A tryptophan sits in a helix of the target, a glutathione transferase from the plant order Poales, surrounded by other aromatic and aliphatic side chains and fringed by charged ones. An 86-residue minibinder is modelled against this site. Every structure and outcome here comes from computation, and none has been checked in the lab.

Target sequence: MPKDPYDLAQARFWAKFADDKGTMSLLHVFSKEGEVQQKAVEEAREVFKTLEQALEGKKFFGGNCINYLDLAIGWYAFWLPIIEETANVSMVDDANAPLLKAWLGRFLEVDVIKSILPPRDKTSEMSKIRRNQLLSNMP

Starting binder: MDPLEIIILVLRLQIKPAAIFLDSDKAKEIIEMLLKPVLKFLNDEIKKAKKKDDEDDDSKDEIKKIEKAMDKAEDMFDDAMDDIDD

Here is the predicted structure of the unmutated complex.
């Protein structure tokens, strides 16, 4: 946990921002097509561009090591590449959020995080099946 | 951050996206696959604590904290499986 009350409040703010603004957009990116999906991609890109501001000048959101905010949005490091691959979109790239993109790789390399990740290839296969189901059920 | 807290947070954070982006059977499968490495890591930490440890009450307290983290991880797993069935 961040020890400075101000740093803790900022971490909670950014975590809530990501949850409130990002999760629904990512669901729509994953489960929709066409204009609805495109709008959700634009919303997600804006969320990630904004989140990147909290990372400026830092290796992790906690500075030189991971903290509460890194953990609160750490699932992005594993799941965003899978969502992008499965839905054939780009939300975190050098044009939009280069610092966050670099952070995705750094977070996955933290030893304890790396040791307890699910199998990426299996998860990717499962997510493709799920997306096909969701699209098949849509009018 | 305490490695035990990190593991519990990561497990919690994987449960939510698995429930969102996978169907029920696959979400359960991923969550089951996560529990095993988490429990293995915690058991390895108990072994390390016991090795430090011809020591005293501090080592015993560390082992109890790790066992509590194992119980919490199993509770989170059970809750997640129930939530996915709903």
């Amino acid at each position: 946990m961040p020890k400075d009350p101000y740093d803790l409040a900022q971490a909670r703010f950014w975590a809530k921002f990501a949850d409130d603004k990002g999760t629904m957009s990512l669901l729509h990116v994953f489960s929709k097509e066409g204009e609805v999906q495109q709008k959700a991609v634009e919303e997600a890109r804006e969320v990630f561009k904004t989140l990147e501001q909290a990372l400026e000048g830092k290796k992790f959101f906690g500075g030189n090591c991971i903290n509460y905010l890194d953990l609160a949005i750490g699932w992005y490091a594993f799941w965003l590449p899978i969502i992008e691959e499965t839905a054939n979109v780009s939300m975190v790239d050098d044009a939009n959020a280069p610092l966050l993109k670099a952070w995705l790789g750094r977070f996955l390399e933290v030893d304890v995080i790396k040791s307890i990740l699910p199998p990426r290839d299996k998860t990717s296969e499962m997510s493709k099946i799920r997306r096909n189901q969701l699209l098949s059920n849509m009018p | 951050m305490d490695p035990l807290e990190i593991i519990i947070l990561v497990l919690r954070l994987q449960i939510k996206p698995a429930a969102i982006f996978l169907d029920s059977d696959k979400a359960k499968e991923i969550i089951e696959m996560l529990l095993k490495p988490v429990l293995k890591f915690l058991n390895d930490e108990i072994k390390k604590a016991k090795k430090k440890d011809d020591e005293d009450d501090d080592s015993k307290d560390e082992i109890k904290k790790i066992e509590k983290a194992m119980d919490k991880a199993e509770d989170m797993f059970d809750d997640a499986m129930d939530d996915i069935d709903d």

That tryptophan is the target's W79. The binder faces the site with two helices and the loop between them. Each trial makes one or more replacements in the incumbent, the best design so far, and is compared with it.

Trial 1 combines L9V, L13M and F21K in the binder's first helix. L9 touches the target's L71, L13 touches L71 and A72, and F21 nestles among target residues L26, F30, W75, W79 and I83. Predicted affinity decreases sharply, and the model finds no reliable placement for the binder. A charged lysine in that greasy pocket is the obvious suspect, though the other replacements may contribute.

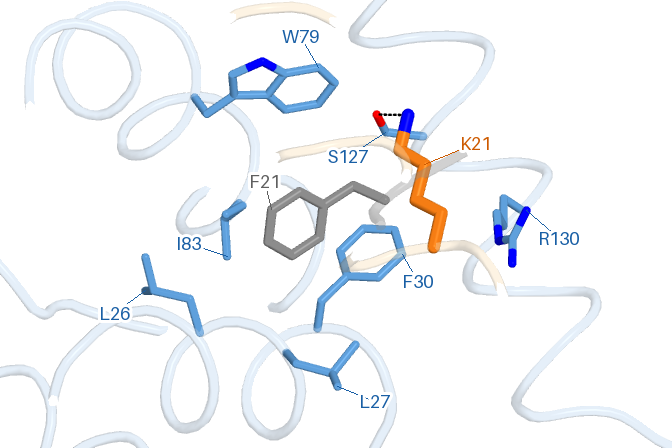
F21K near target L26, F30, W79 and I83, with the old side chain gray, the new one orange and target residues blue. Here and below, any dashes link polar atoms that lie close in one sampled model; only those that persist from model to model count as bonds in the text.

Trial 2 makes Q14R in the first helix, where the glutamine hydrogen-bonds to the target's W79 and touches P118. The variant ranks lower. Arginine bonds to the backbone of target I116 and lies against L117 and P118, but the binder shifts, and its I7 loses the target's V112 and I116. The longer side chain may fit only by displacing the helix.

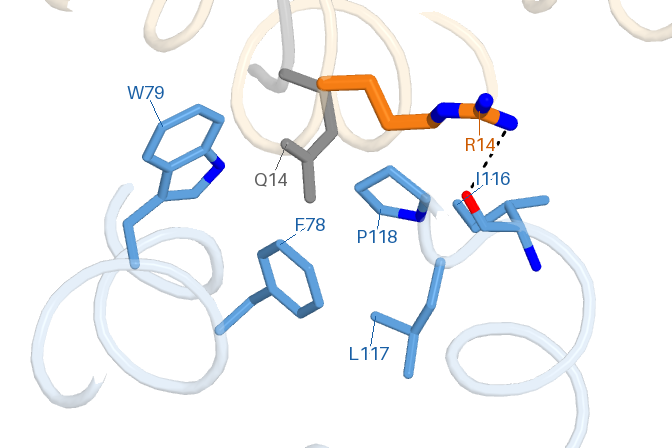
Q14R beside target W79, I116, L117 and P118.

Trial 3 tests L22I at a loop leucine resting on the target's W79, M126 and S127. This is a poorer predicted binder. Isoleucine keeps the same partners, while the distant binder residue I7 loses target I116. The contacts offer no clear explanation.

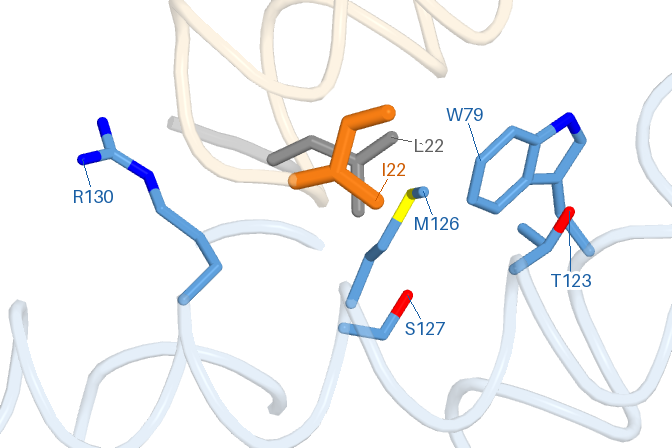
L22I with target W79, M126 and S127.

Trial 4 makes F21W alone, in the pocket that target L26, F30, W75, W79 and I83 form around the phenylalanine. It ranks far lower, with no dependable model of the complex. Tryptophan is aromatic too, so the pocket is probably selective about size and shape.

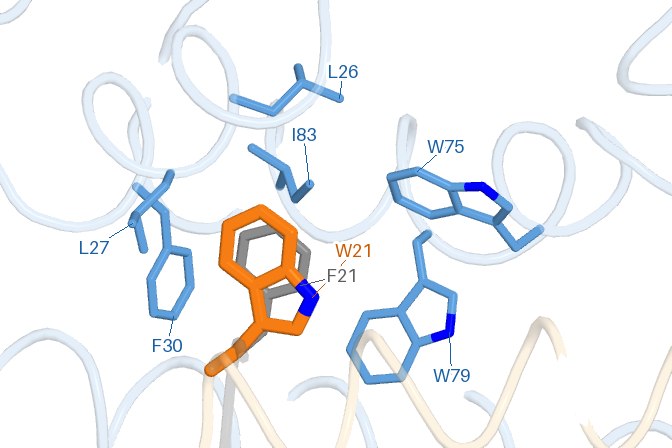
F21W among target L26, F30, W75, W79 and I83.

Trial 5 brings together P17R, K26M and I30E. In the first helix, P17 touches the target's W75 and W79; in the second, K26 touches M126, and I30 touches P118, T123 and M126. Predicted affinity increases greatly, and this becomes the incumbent.

R17 stays against both tryptophans and adds a salt bridge to target D19. The binder's M26 spreads over target M126, I129 and R130, and E30 hydrogen-bonds to T123. Elsewhere, binder I20 gains target T23 and L27, while Q14 trades its bond to W79 for contact with L117. Arginine plausibly suits a spot offering both aromatic rings and an acid, but no replacement can be credited separately.

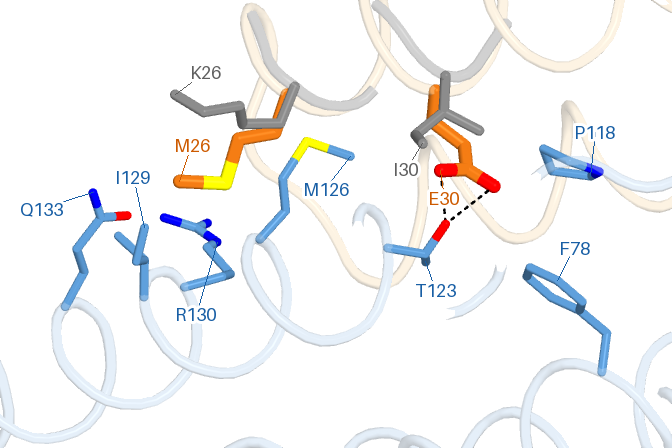
I30E and K26M near target T123, M126, I129 and R130.

Trial 6 tries Q14F, E29D and V38Y. Q14 touches the target's L117, while in the second helix E29 forms a salt bridge with K122 and touches M126, and V38 rests on I116. The result is a much poorer predicted binder. F14 reaches target W75, F78, L117 and P118, but the shorter D29 loses the salt bridge and Y38 finds no lasting partner. Binder P37 and F41 also let go of I116. These losses may outweigh the new aromatic packing.

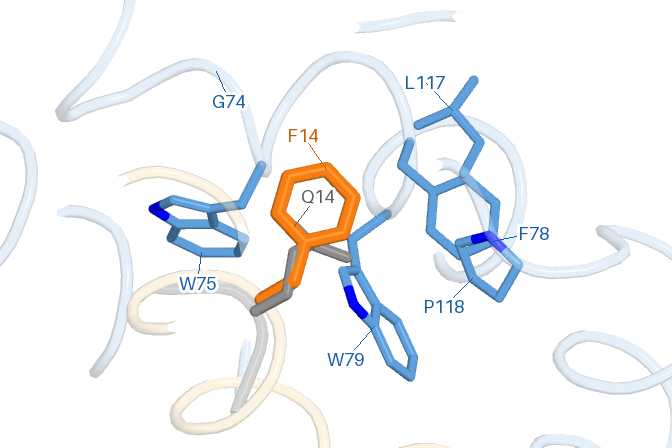
Q14F with target W75, F78, L117 and P118.

Trial 7 makes D23L, replacing a loop aspartate that lies against the target's R130. Predicted affinity decreases steeply, and the binder can no longer be placed with confidence. A small polar side chain may be needed here, either to face the arginine or to shape the loop.

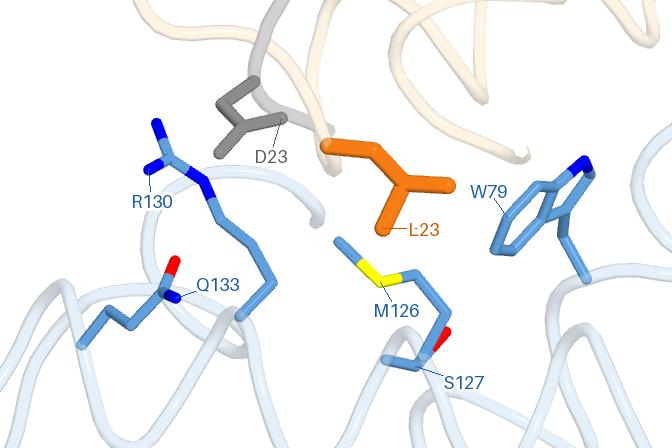
D23L near target R130 and Q133.

Trial 8 introduces V38F alone, at the valine resting on target I116. The design ranks lower. Phenylalanine makes no persistent contact with the target, and binder P37 and F41 again lose I116. Since tyrosine came with the same pattern, a ring here probably disturbs how the helix sits.

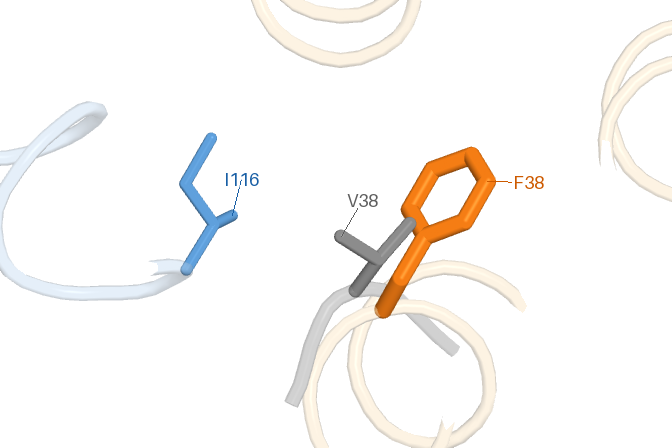
V38F beside target I116.

Trial 9 moves one position back with P37Y, where the second-helix proline touches only the target's I116. Predicted affinity increases, making this the new incumbent. Tyrosine extends across target I116, L117, P118 and P119, and binder M33 picks up P118. The ring likely benefits from covering this nonpolar loop, and removing a proline may also steady the helix.

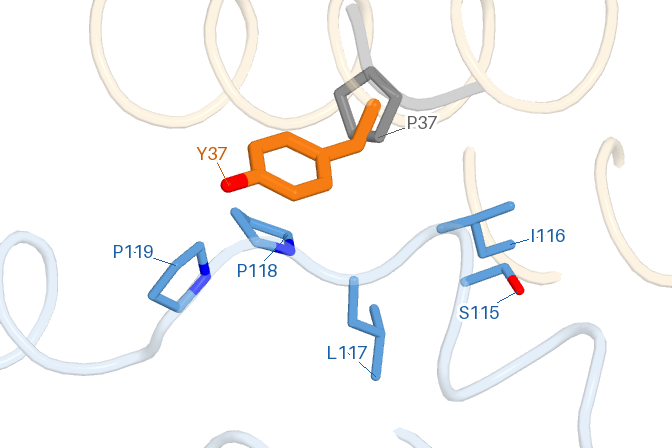
P37Y along target I116, L117, P118 and P119.

Trial 10 makes I7M in the first helix, where isoleucine touches the target's V112 and I116. The ranking is essentially unchanged, so the incumbent stays. Methionine keeps only I116, and small gains and losses elsewhere may cancel out.

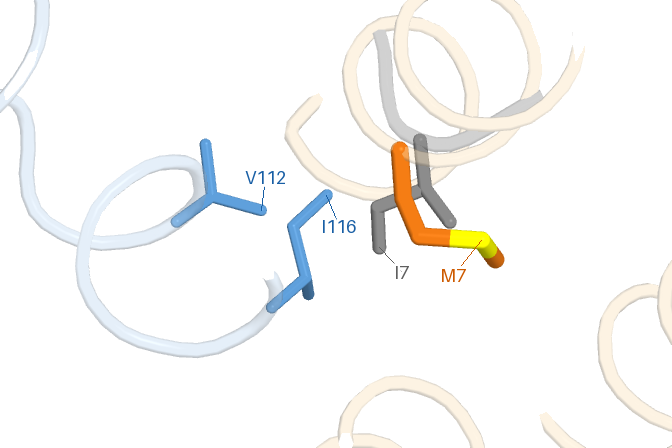
I7M with target V112 and I116.

Trial 11 tries I7A at that same isoleucine on target V112 and I116. The variant is a better predicted binder and takes over as incumbent. Alanine also keeps only I116, so the contacts don't explain its advantage over methionine. Perhaps a small side chain that favors helices lets the surfaces settle more comfortably.

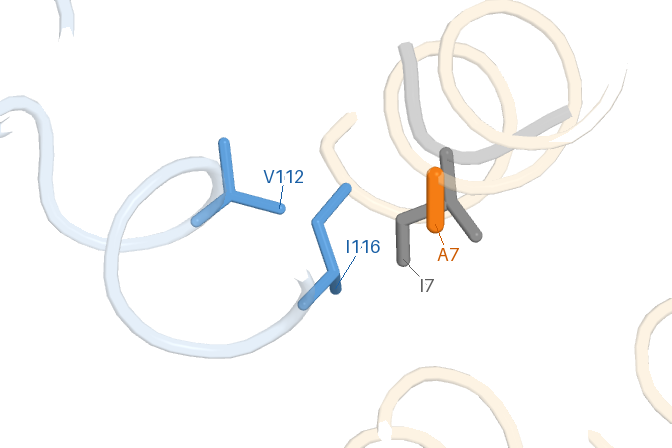
I7A with target V112 and I116.

Trial 12 combines I6N, K16I and E30R. I6 lies on the target's L71 and V112, K16 pairs with D19, and E30 hydrogen-bonds to T123. It ranks far lower and yields no trustworthy binding geometry. A polar group on a hydrophobic patch, a lost salt bridge and a reversed charge could each be responsible.

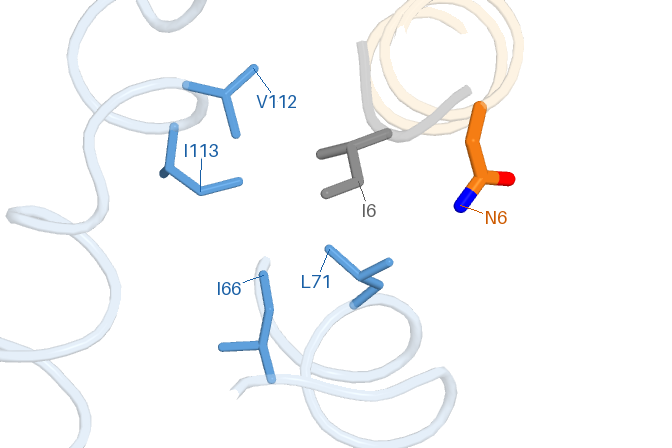
I6N near target I66, L71, V112 and I113, with the variant superimposed on the earlier design's pose.

Trial 13 returns to the loop aspartate against target R130 with D23N. Predicted affinity holds about level, and the incumbent remains. Asparagine keeps R130 and hydrogen-bonds to target Q133. Set beside the leucine result, this suggests that polarity or shape matters more here than negative charge.

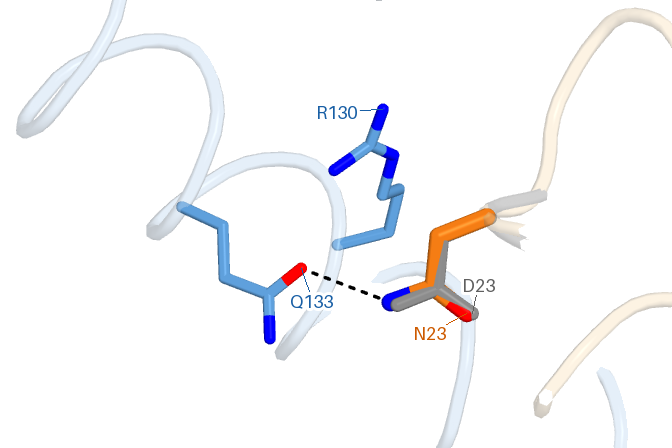
D23N with target R130 and Q133.

Trial 14 makes M26Q, at the binder methionine spanning target M126, I129 and R130. The variant ranks about the same and is not carried forward. Glutamine touches only M126 but bonds to its backbone, which may make up for the lost packing.

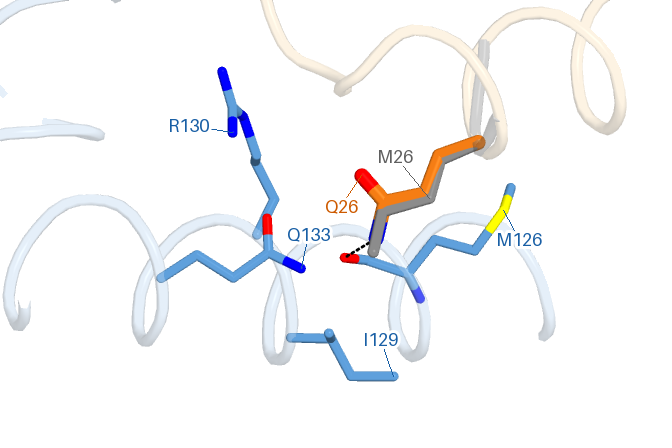
M26Q near target M126, I129 and R130.

Trial 15 tests F41Y in the second helix, where phenylalanine covers the target's V112, S115 and I116. Predicted affinity hardly moves, leaving the incumbent in place. Tyrosine has the same partners, so the ring seems to do the work and the hydroxyl is merely tolerated.

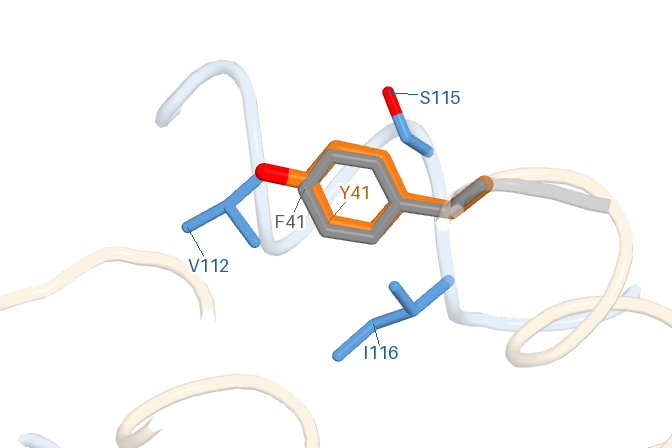
F41Y against target V112, S115 and I116.

Trial 16 joins P3V, Q14L and E30L. P3, early in the first helix, touches the target's V112, Q14 touches L117, and E30 bonds to T123. The design ranks lower. V3 keeps V112, L14 moves to target W75 and F78, and L30 touches W79, P118 and T123 without the hydrogen bond. Binder A7 also loses target I116. The added hydrophobic contact apparently fails to repay the losses, though the blame cannot be divided.

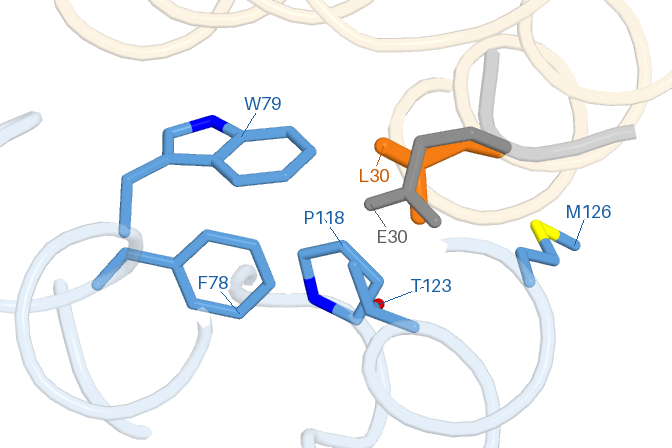
E30L near target W79, P118 and T123.

The best design overall is the one from trial 11, carrying I7A, P17R, K26M, I30E and P37Y. It ranks far higher than the start, and its interface is predicted with confidence.

Final binder: MDPLEIAILVLRLQIKRAAIFLDSDMAKEEIEMLLKYVLKFLNDEIKKAKKKDDEDDDSKDEIKKIEKAMDKAEDMFDDAMDDIDD

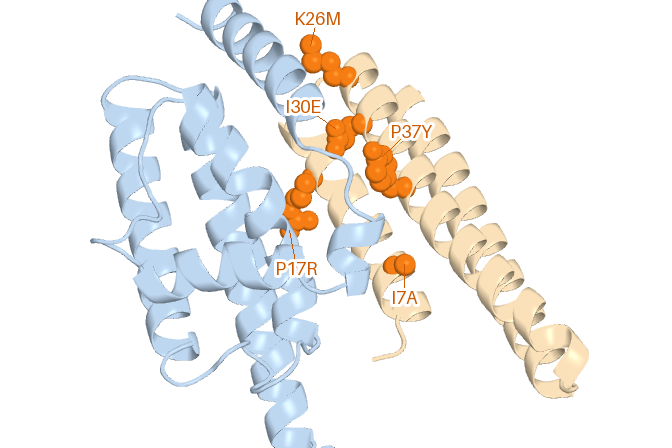
The final complex, with the target pale blue, the binder pale orange and side chains that differ from the start as orange spheres.

Against this target, the predictions favor phenylalanine at binder position 21, in the pocket beside W75 and W79, with leucine next to it at 22. Along the target's stretch from V112 to P119, they favor alanine at binder position 7, tyrosine at 37, a compact valine at 38 and either phenylalanine or tyrosine at 41. Aliphatic side chains at 6, 9 and 13 cover the patch around target L71, although none is tested alone.

Around these hydrophobic contacts, the favored design pairs K16 and R17 with target D19, E29 with target K122, and E30 with target T123, all supported only by combined replacements. Binder position 23 appears to need a small polar residue such as aspartate or asparagine, while 26 accepts methionine or glutamine. The predictions argue against tryptophan and probably lysine at 21, isoleucine at 22, leucine at 23 and aromatic rings at 38. At 14, no variant tried improves on keeping glutamine, even those that touch more of the target.